User: What surface of the target does the binder cover?

Expert: The target is single-stranded DNA-binding protein, and the helical minibinder lies across a face of beta strands and adjoining loops, where aromatic and charged side chains mingle. Every structure and outcome here reflects a computed picture of the interface, with no laboratory measurement behind it.

User: The target sequence is MNKIAATGRVVADAELRFTAAGDPIASFRLASDVGFGDKKTTNWFACQIWGKRGEALAPHLTKGQQVTVFGQLTLREWTNKDGVKAISPDIRVDEIELQGGKQSTAPAKDGGSAPFHVTDEMIPF

The starting binder is SRRERRRRLERRYRRAKRNYLSQRRRKRRLSREYRRYFRRYENGDRSRRMRRILRRLAAEIEETAVKENYYFFEMMNAEQELENL

Modelled complex:
Amino acid sequence: MNKIAATGRVVADAELRFTAAGDPIASFRLASDVGFGDKKTTNWFACQIWGKRGEALAPHLTKGQQVTVFGQLTLREWTNKDGVKAISPDIRVDEIELQGGKQSTAPAKDGGSAPFHVTDEMIPF
Amino acid sequence: SRRERRRRLERRYRRAKRNYLSQRRRKRRLSREYRRYFRRYENGDRSRRMRRILRRLAAEIEETAVKENYYFFEMMNAEQELENL
Repeated sequence: MNKIAATGRVVADAELRFTAAGDPIASFRLASDVGFGDKKTTNWFACQIWGKRGEALAPHLTKGQQVTVFGQLTLREWTNKDGVKAISPDIRVDEIELQGGKQSTAPAKDGGSAPFHVTDEMIPF
Repeated sequence: SRRERRRRLERRYRRAKRNYLSQRRRKRRLSREYRRYFRRYENGDRSRRMRRILRRLAAEIEETAVKENYYFFEMMNAEQELENL
């Protein structure tokens, strides 16, 4: 079990897909910068929000949207055609906060306007 | 040299882009196939064969999505390095 928190921007509009049982999954890619100045690097994550919550959020997860995701990280491994191991970082998103850079009217004191603000008292995550 | 590094990065970018687009096309084809079978499932075909087909397609779509994301990130990393030359 792990918990990851990552802040970044959505790289392309989220896509919906469905499980074998027909449950929706919203998928998007996250660019998360780490470090400062000339030591800054970008980490890339494949993010998934399961269920009706993901379906409802997908129209708002557009290119350039800034978000903070909280969830579980999985390093998905596979072997490419050259026999080399490839790794894709996946986050199953438990909680997400949309940070409205273009329409952020909330002062920092108000805690933002995103409806998915996480509280420590919320169980079970 | 910078010129030699640029050529290596350009090759890396093109290879990553080619693989990304290949996986994206495969994922889209599998998704269309999934939707066709899922409509039959919704319309009453709840057979063991139908459920097996849907499970297989969902698993293939997931595997393909992982590869698509990997190559997309490789493409983006190469592009970023080229911009920094």

In the first round, which way does predicted affinity move with the binder mutations Tyr34His and Phe38Leu?

Expert: Upward, so both enter the running best. In the first helix, Tyr34 lies against target Ala20 and hydrogen bonds to the backbone of Thr19 and Ala20. His34 trades those contacts for target Phe18. Leu38 keeps Phe38's contact with target Gly22 and also reaches Phe18. Smaller side chains may fit better around that ring, though neither mutation can be credited alone.

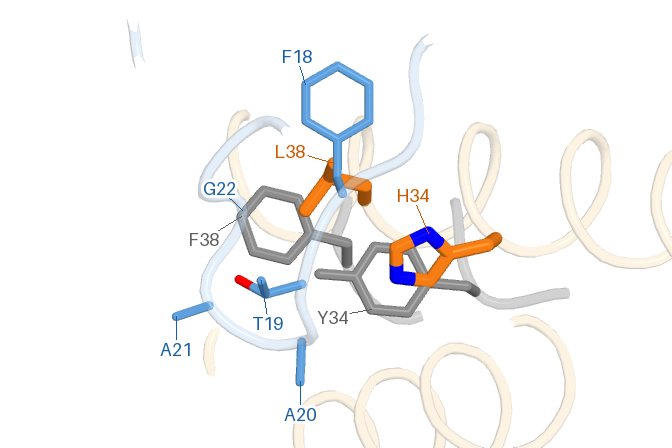
Tyr34His and Phe38Leu near target Phe18, Ala20 and Gly22, with old side chains gray, new ones orange and target residues blue. Dashes in these pictures mark polar contacts in a single prediction; the description keeps to bonds found in a majority of the models.

User: Are Glu62Arg and Lys67Glu expected to increase affinity?

Expert: No, little change is expected, and neither is kept. In the second helix, Glu62 forms salt bridges with target Arg17 and Arg76, whereas Arg62 only grazes Arg17. Position 67 rests against target Trp78 with either charge. Binder Asn69 also loses target Ala46, and binder Tyr71 loses Trp78. The contacts don't explain why these losses are tolerated.

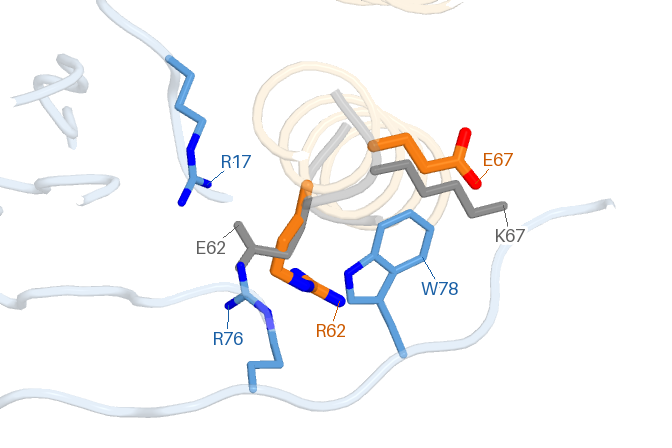
Glu62Arg and Lys67Glu beside target Arg17, Arg76 and Trp78.

User: Predict the effect of Tyr71Arg on complex formation.

Expert: It is predicted to be disfavoured, so Tyr71 stays. This second-helix tyrosine lies against target Trp78, while arginine merely brushes target Asn80. A flat aromatic ring probably covers the tryptophan better than a flexible, charged chain.

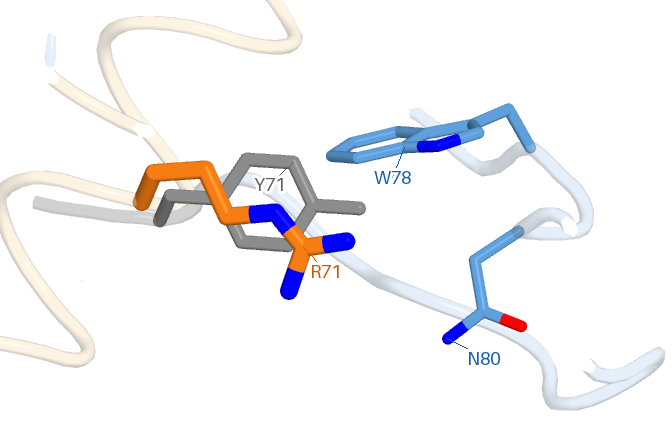
Tyr71Arg with target Trp78 and Asn80.

User: True or false: with His34Leu, Glu68Asn and Met76Asp, predicted binding is weaker than in the running best.

Expert: True, far weaker, and all are discarded. In the running best, His34 meets target Phe18, Glu68 pairs with target Arg29, and Met76 lies on target Trp44. The variant cannot be placed reliably, so its contacts are unknown. Removing a salt bridge and putting a charge beside tryptophan could both hurt, but the effects can't be separated.

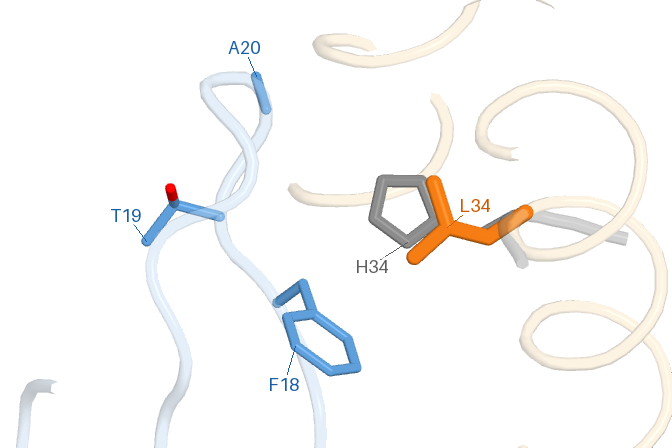
His34Leu, laid onto the earlier design's pose, near target Phe18, Thr19 and Ala20.

User: Does Val66Met cost any predicted binding?

Expert: No, it gains in the prediction and joins the running best. Val66, in the second helix, reaches only target Arg76, while methionine extends to Trp78 and Ser88 too. The longer, flexible nonpolar chain seems to fill this patch, outweighing a lost salt bridge between binder Arg28 and target Glu15.

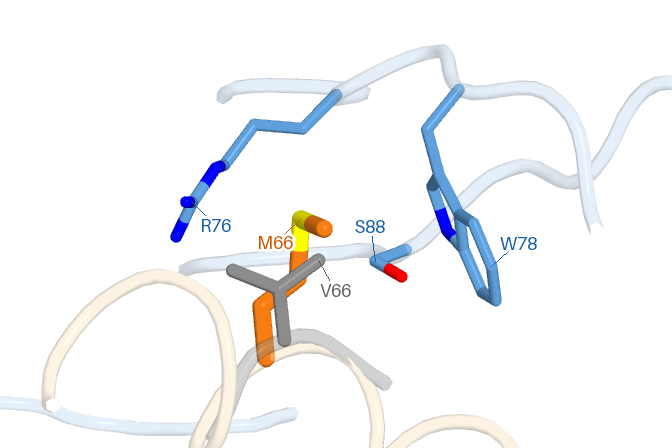
Val66Met with target Arg76, Trp78 and Ser88.

User: Does a variant with Glu42Arg, Ala65Phe and Gln80Glu hold the target more tightly?

Expert: Seemingly yes, by the prediction, and all three carry forward. Neither Glu42 nor Ala65 engages the target consistently. Arg42 now hydrogen bonds to the backbone of target Gly22, and Phe65 spreads across target Glu15, Arg17 and Ser27. Glu80 gives up Gln80's hydrogen bond to target Thr42 and only skims Lys40, Thr41 and Thr42. The surface buried by the new ring is a plausible source of the gain, but this round doesn't isolate it.

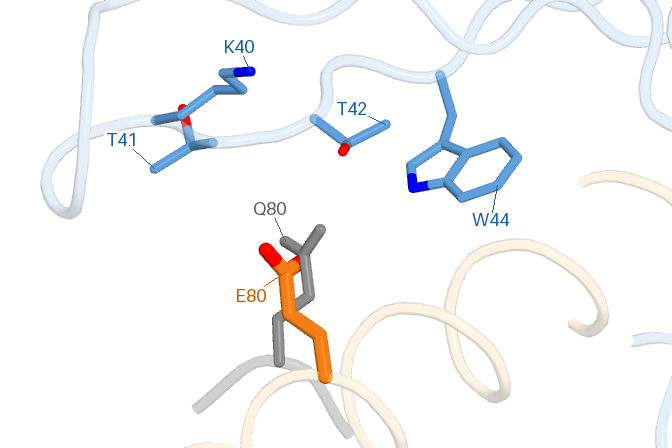
Gln80Glu near target Lys40, Thr41, Thr42 and Trp44.

User: Which way does affinity move with Glu10Leu?

Expert: It is predicted to stay put, and Glu10 remains. This first-helix position makes no lasting contact with the target as either residue, so leucine has nothing there to bury itself against.

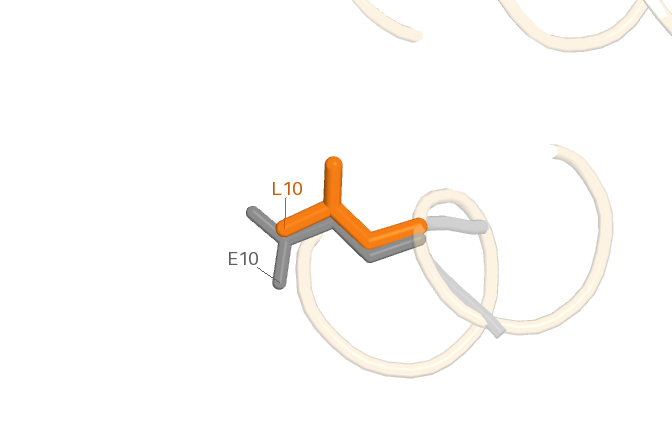
Glu10Leu, with no target residue close enough to be drawn.

User: Is Glu62Ile expected to increase affinity?

Expert: No, a large decrease is expected, so Glu62 stays. Isoleucine forfeits the salt bridges to target Arg17 and Arg76 and scarcely reaches Arg17. Lost charge pairing may not be the whole story, since Arg62 is tolerated alongside Lys67Glu. A branched, nonpolar side chain may be especially ill suited to this charged spot.

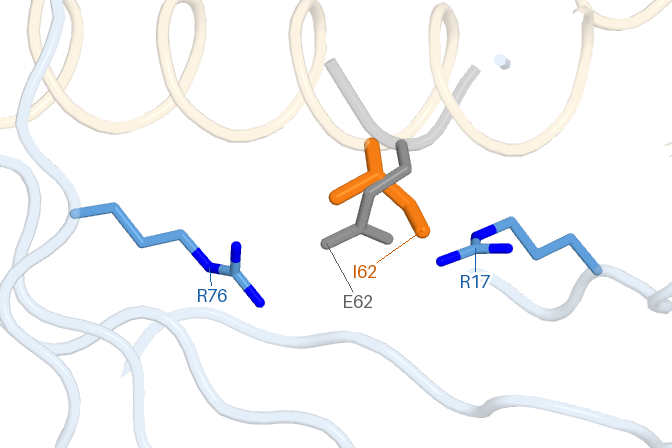
Glu62Ile beside target Arg17 and Arg76.

User: What does Ala58Leu do to complex formation?

Expert: It is predicted to be strongly disfavoured, and Ala58 is retained. Both residues touch target Ala20 from the second helix, but with leucine the binder sits differently. Its His34 loses target Phe18, and its Leu38 loses Phe18 and Gly22. The gap apparently suits a methyl group, and extra bulk levers the first helix away.

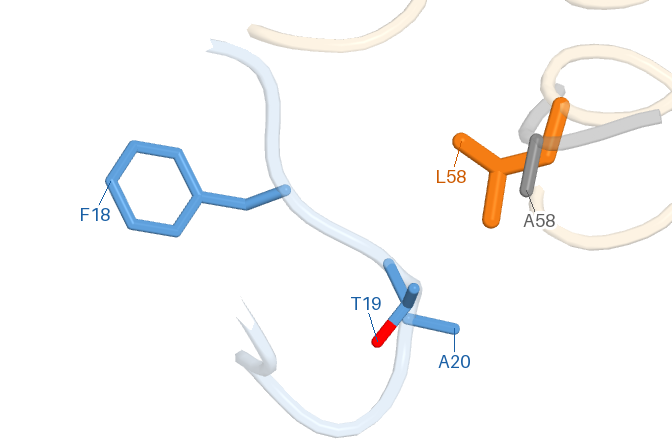
Ala58Leu near target Phe18, Thr19 and Ala20.

User: True or false: Arg35Lys, Phe65Gln and Glu80Trp together weaken predicted binding.

Expert: True, the modelled binding is weaker, and none is kept. Arg35 touches Phe125 at the target's tail, while Lys35 finds no regular partner. Gln65 replaces the ring's broad contact with target Glu15, Arg17 and Ser27 by glancing ones with Arg17 and Arg29. Trp80, like Glu80, hardly engages, just brushing target Lys40. Losing Phe65 is a likely contributor, though not a demonstrated one.

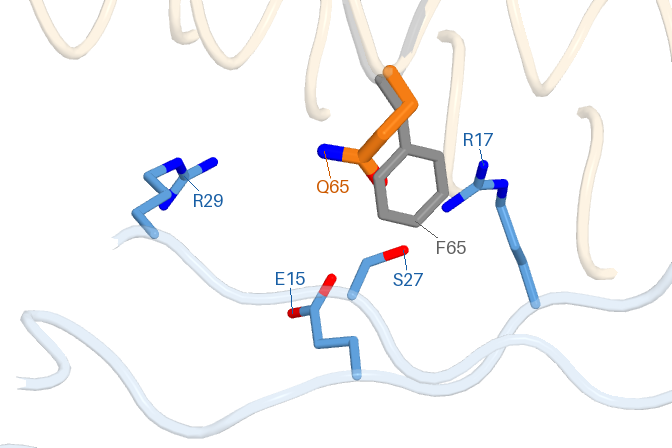
Phe65Gln with target Glu15, Arg17, Ser27 and Arg29.

User: Does Arg42Leu cost anything?

Expert: No, predicted binding holds, and the running best keeps Arg42. Leucine loses the hydrogen bond to the backbone of target Gly22 and gains nothing in return. That bond therefore seems to matter little, which suggests the earlier three-mutation gain comes mostly from elsewhere.

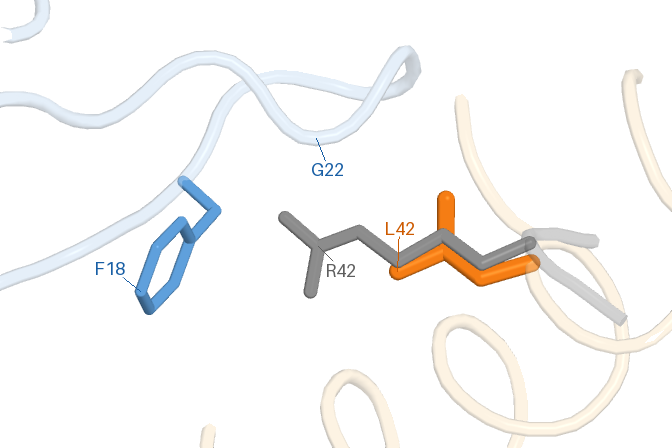
Arg42Leu near target Phe18 and Gly22.

User: Does the Ile61Val variant grip the target more tightly?

Expert: Seemingly yes, as modelled, and it becomes the running best. Ile61, in the second helix, only grazes target Arg17. Valine settles against it, and binder Glu62 now lies against Arg17 too. Trimming one carbon may let the helix nestle closer to the arginine.

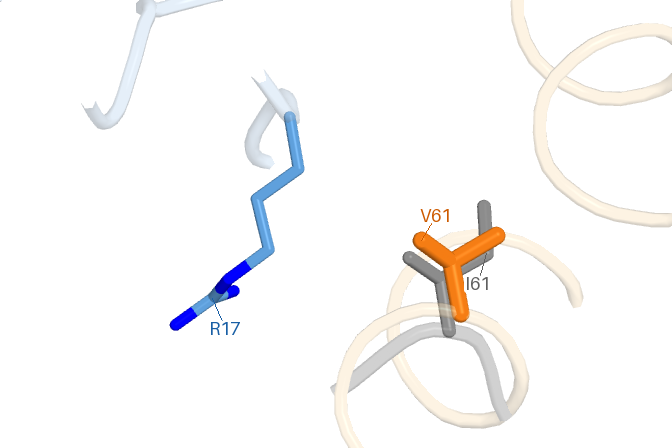
Ile61Val beside target Arg17.

User: Where does affinity go with Arg55Glu?

Expert: Essentially nowhere in the prediction, so Arg55 stays. Both side chains touch target Ala20 from the second helix. Alanine has no charge to pair with, which may be why the reversal is harmless.

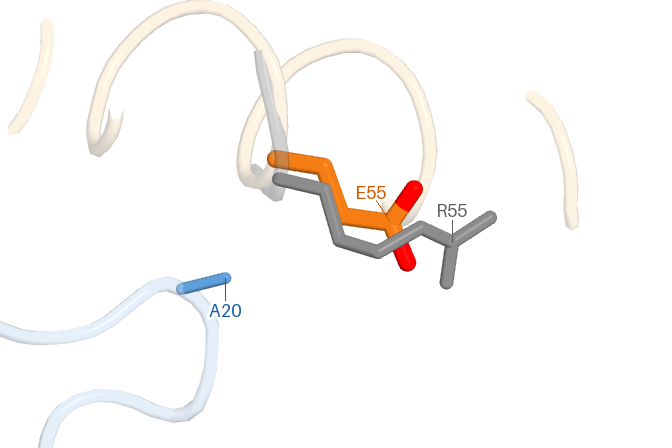
Arg55Glu next to target Ala20.

User: Should we expect higher affinity from Leu21Tyr and Tyr41Gln?

Expert: No, it is expected to be similar, and neither is adopted. In the first helix, position 21 stays clear of the target with either residue. Gln41 gives up Tyr41's faint contact with target Ala21, and binder Arg42 loses its bond to target Gly22. These contacts appear peripheral.

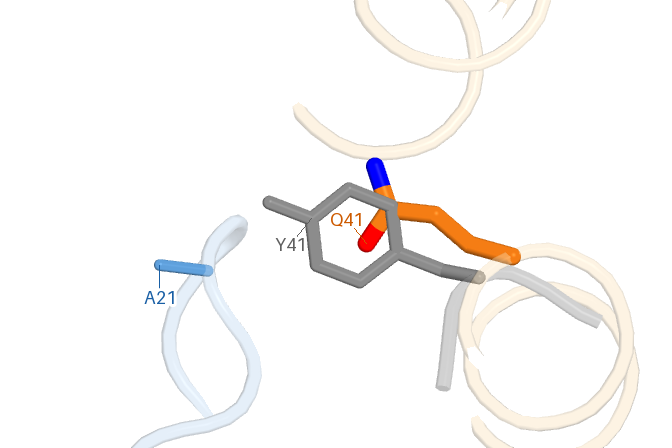
Tyr41Gln near target Ala21.

User: Predict the outcome of Lys17Trp on complex formation.

Expert: It is predicted to be unaffected, so binder Lys17 remains. The lysine has no persistent contact, and tryptophan just skims Pro124 in the target's tail. So light a touch probably buries too little of the ring to help.

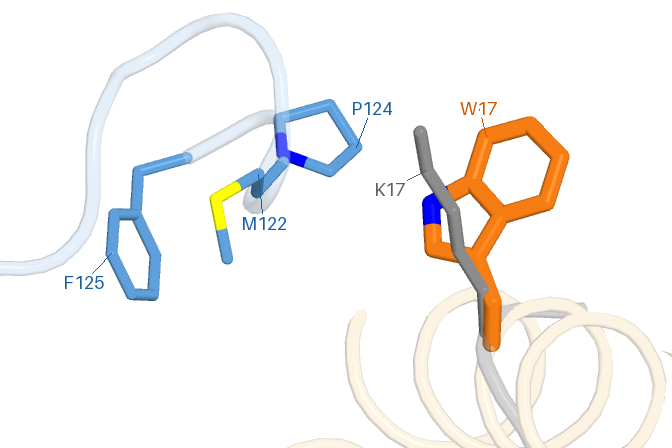
Lys17Trp near target Met122, Pro124 and Phe125.

User: True or false: the variant with Arg55Pro and Met66Trp is predicted to bind less tightly than the running best.

Expert: True, its computed binding is weaker, and both are dropped. Pro55 still touches target Ala20, but binder Leu54 no longer does. Trp66 keeps target Arg76 and Trp78 while losing Ser88. Proline may distort the helix, and a rigid ring may fit less well than methionine. Either could be responsible.

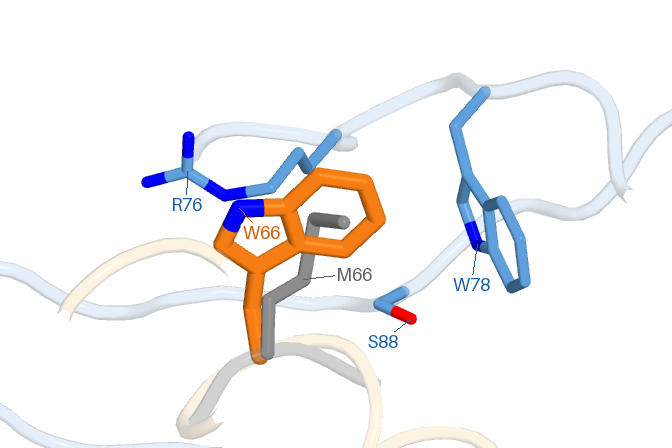
Met66Trp with target Arg76, Trp78 and Ser88.

User: Is there a cost to Glu62Asp?

Expert: No, binding is predicted to hold, and Glu62 stays. In the running best, it lies against target Arg17 and forms a salt bridge with Arg76, while aspartate bridges to both. Binder Asn19 gains a hydrogen bond to target Lys81, and binder Ala58 loses target Thr19. Either acid seems to suit these arginines.

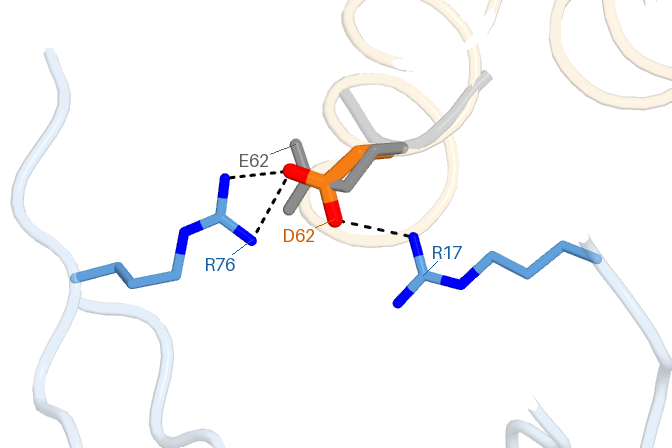
Glu62Asp beside target Arg17 and Arg76.

User: Which design is best overall?

Expert: The one from the Ile61Val round, which also carries Tyr34His, Phe38Leu, Glu42Arg, Ala65Phe, Val66Met and Gln80Glu. It is predicted to bind far better than the start, with a confidently modelled interface.

Its sequence is SRRERRRRLERRYRRAKRNYLSQRRRKRRLSREHRRYLRRYRNGDRSRRMRRILRRLAAEVEETFMKENYYFFEMMNAEEELENL

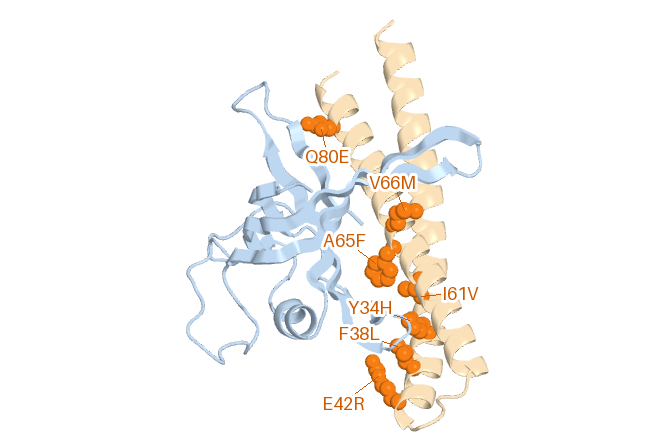
The final complex, with the target pale blue, the binder pale orange and side chains that differ from the start as orange spheres.

User: What does this target want from a binder?

Expert: The predictions favour a second helix that covers the target's exposed tryptophans and arginines. Binder Met66, Tyr70 and Tyr71 gather around target Trp78, with a flexible nonpolar chain favoured at 66 and a ring at 71. Binder Phe72, Phe73 and Met76 cover target Trp44, and Glu68 and Asn69 engage target Arg29, though none of these is tested alone.

Around target Arg17, they favour a compact valine at binder position 61, an acid at 62 and probably an aromatic ring at 65. Position 58 needs to stay small against target Ala20, while His34 and Leu38 work as a pair on target Phe18.

They argue against bulk at 58, isoleucine at 62 and arginine at 71, and less certainly against proline at 55 or tryptophan at 66. The mutations tried at binder positions 10, 17, 21 and 41, which make little or no contact with the target, bring no predicted gain.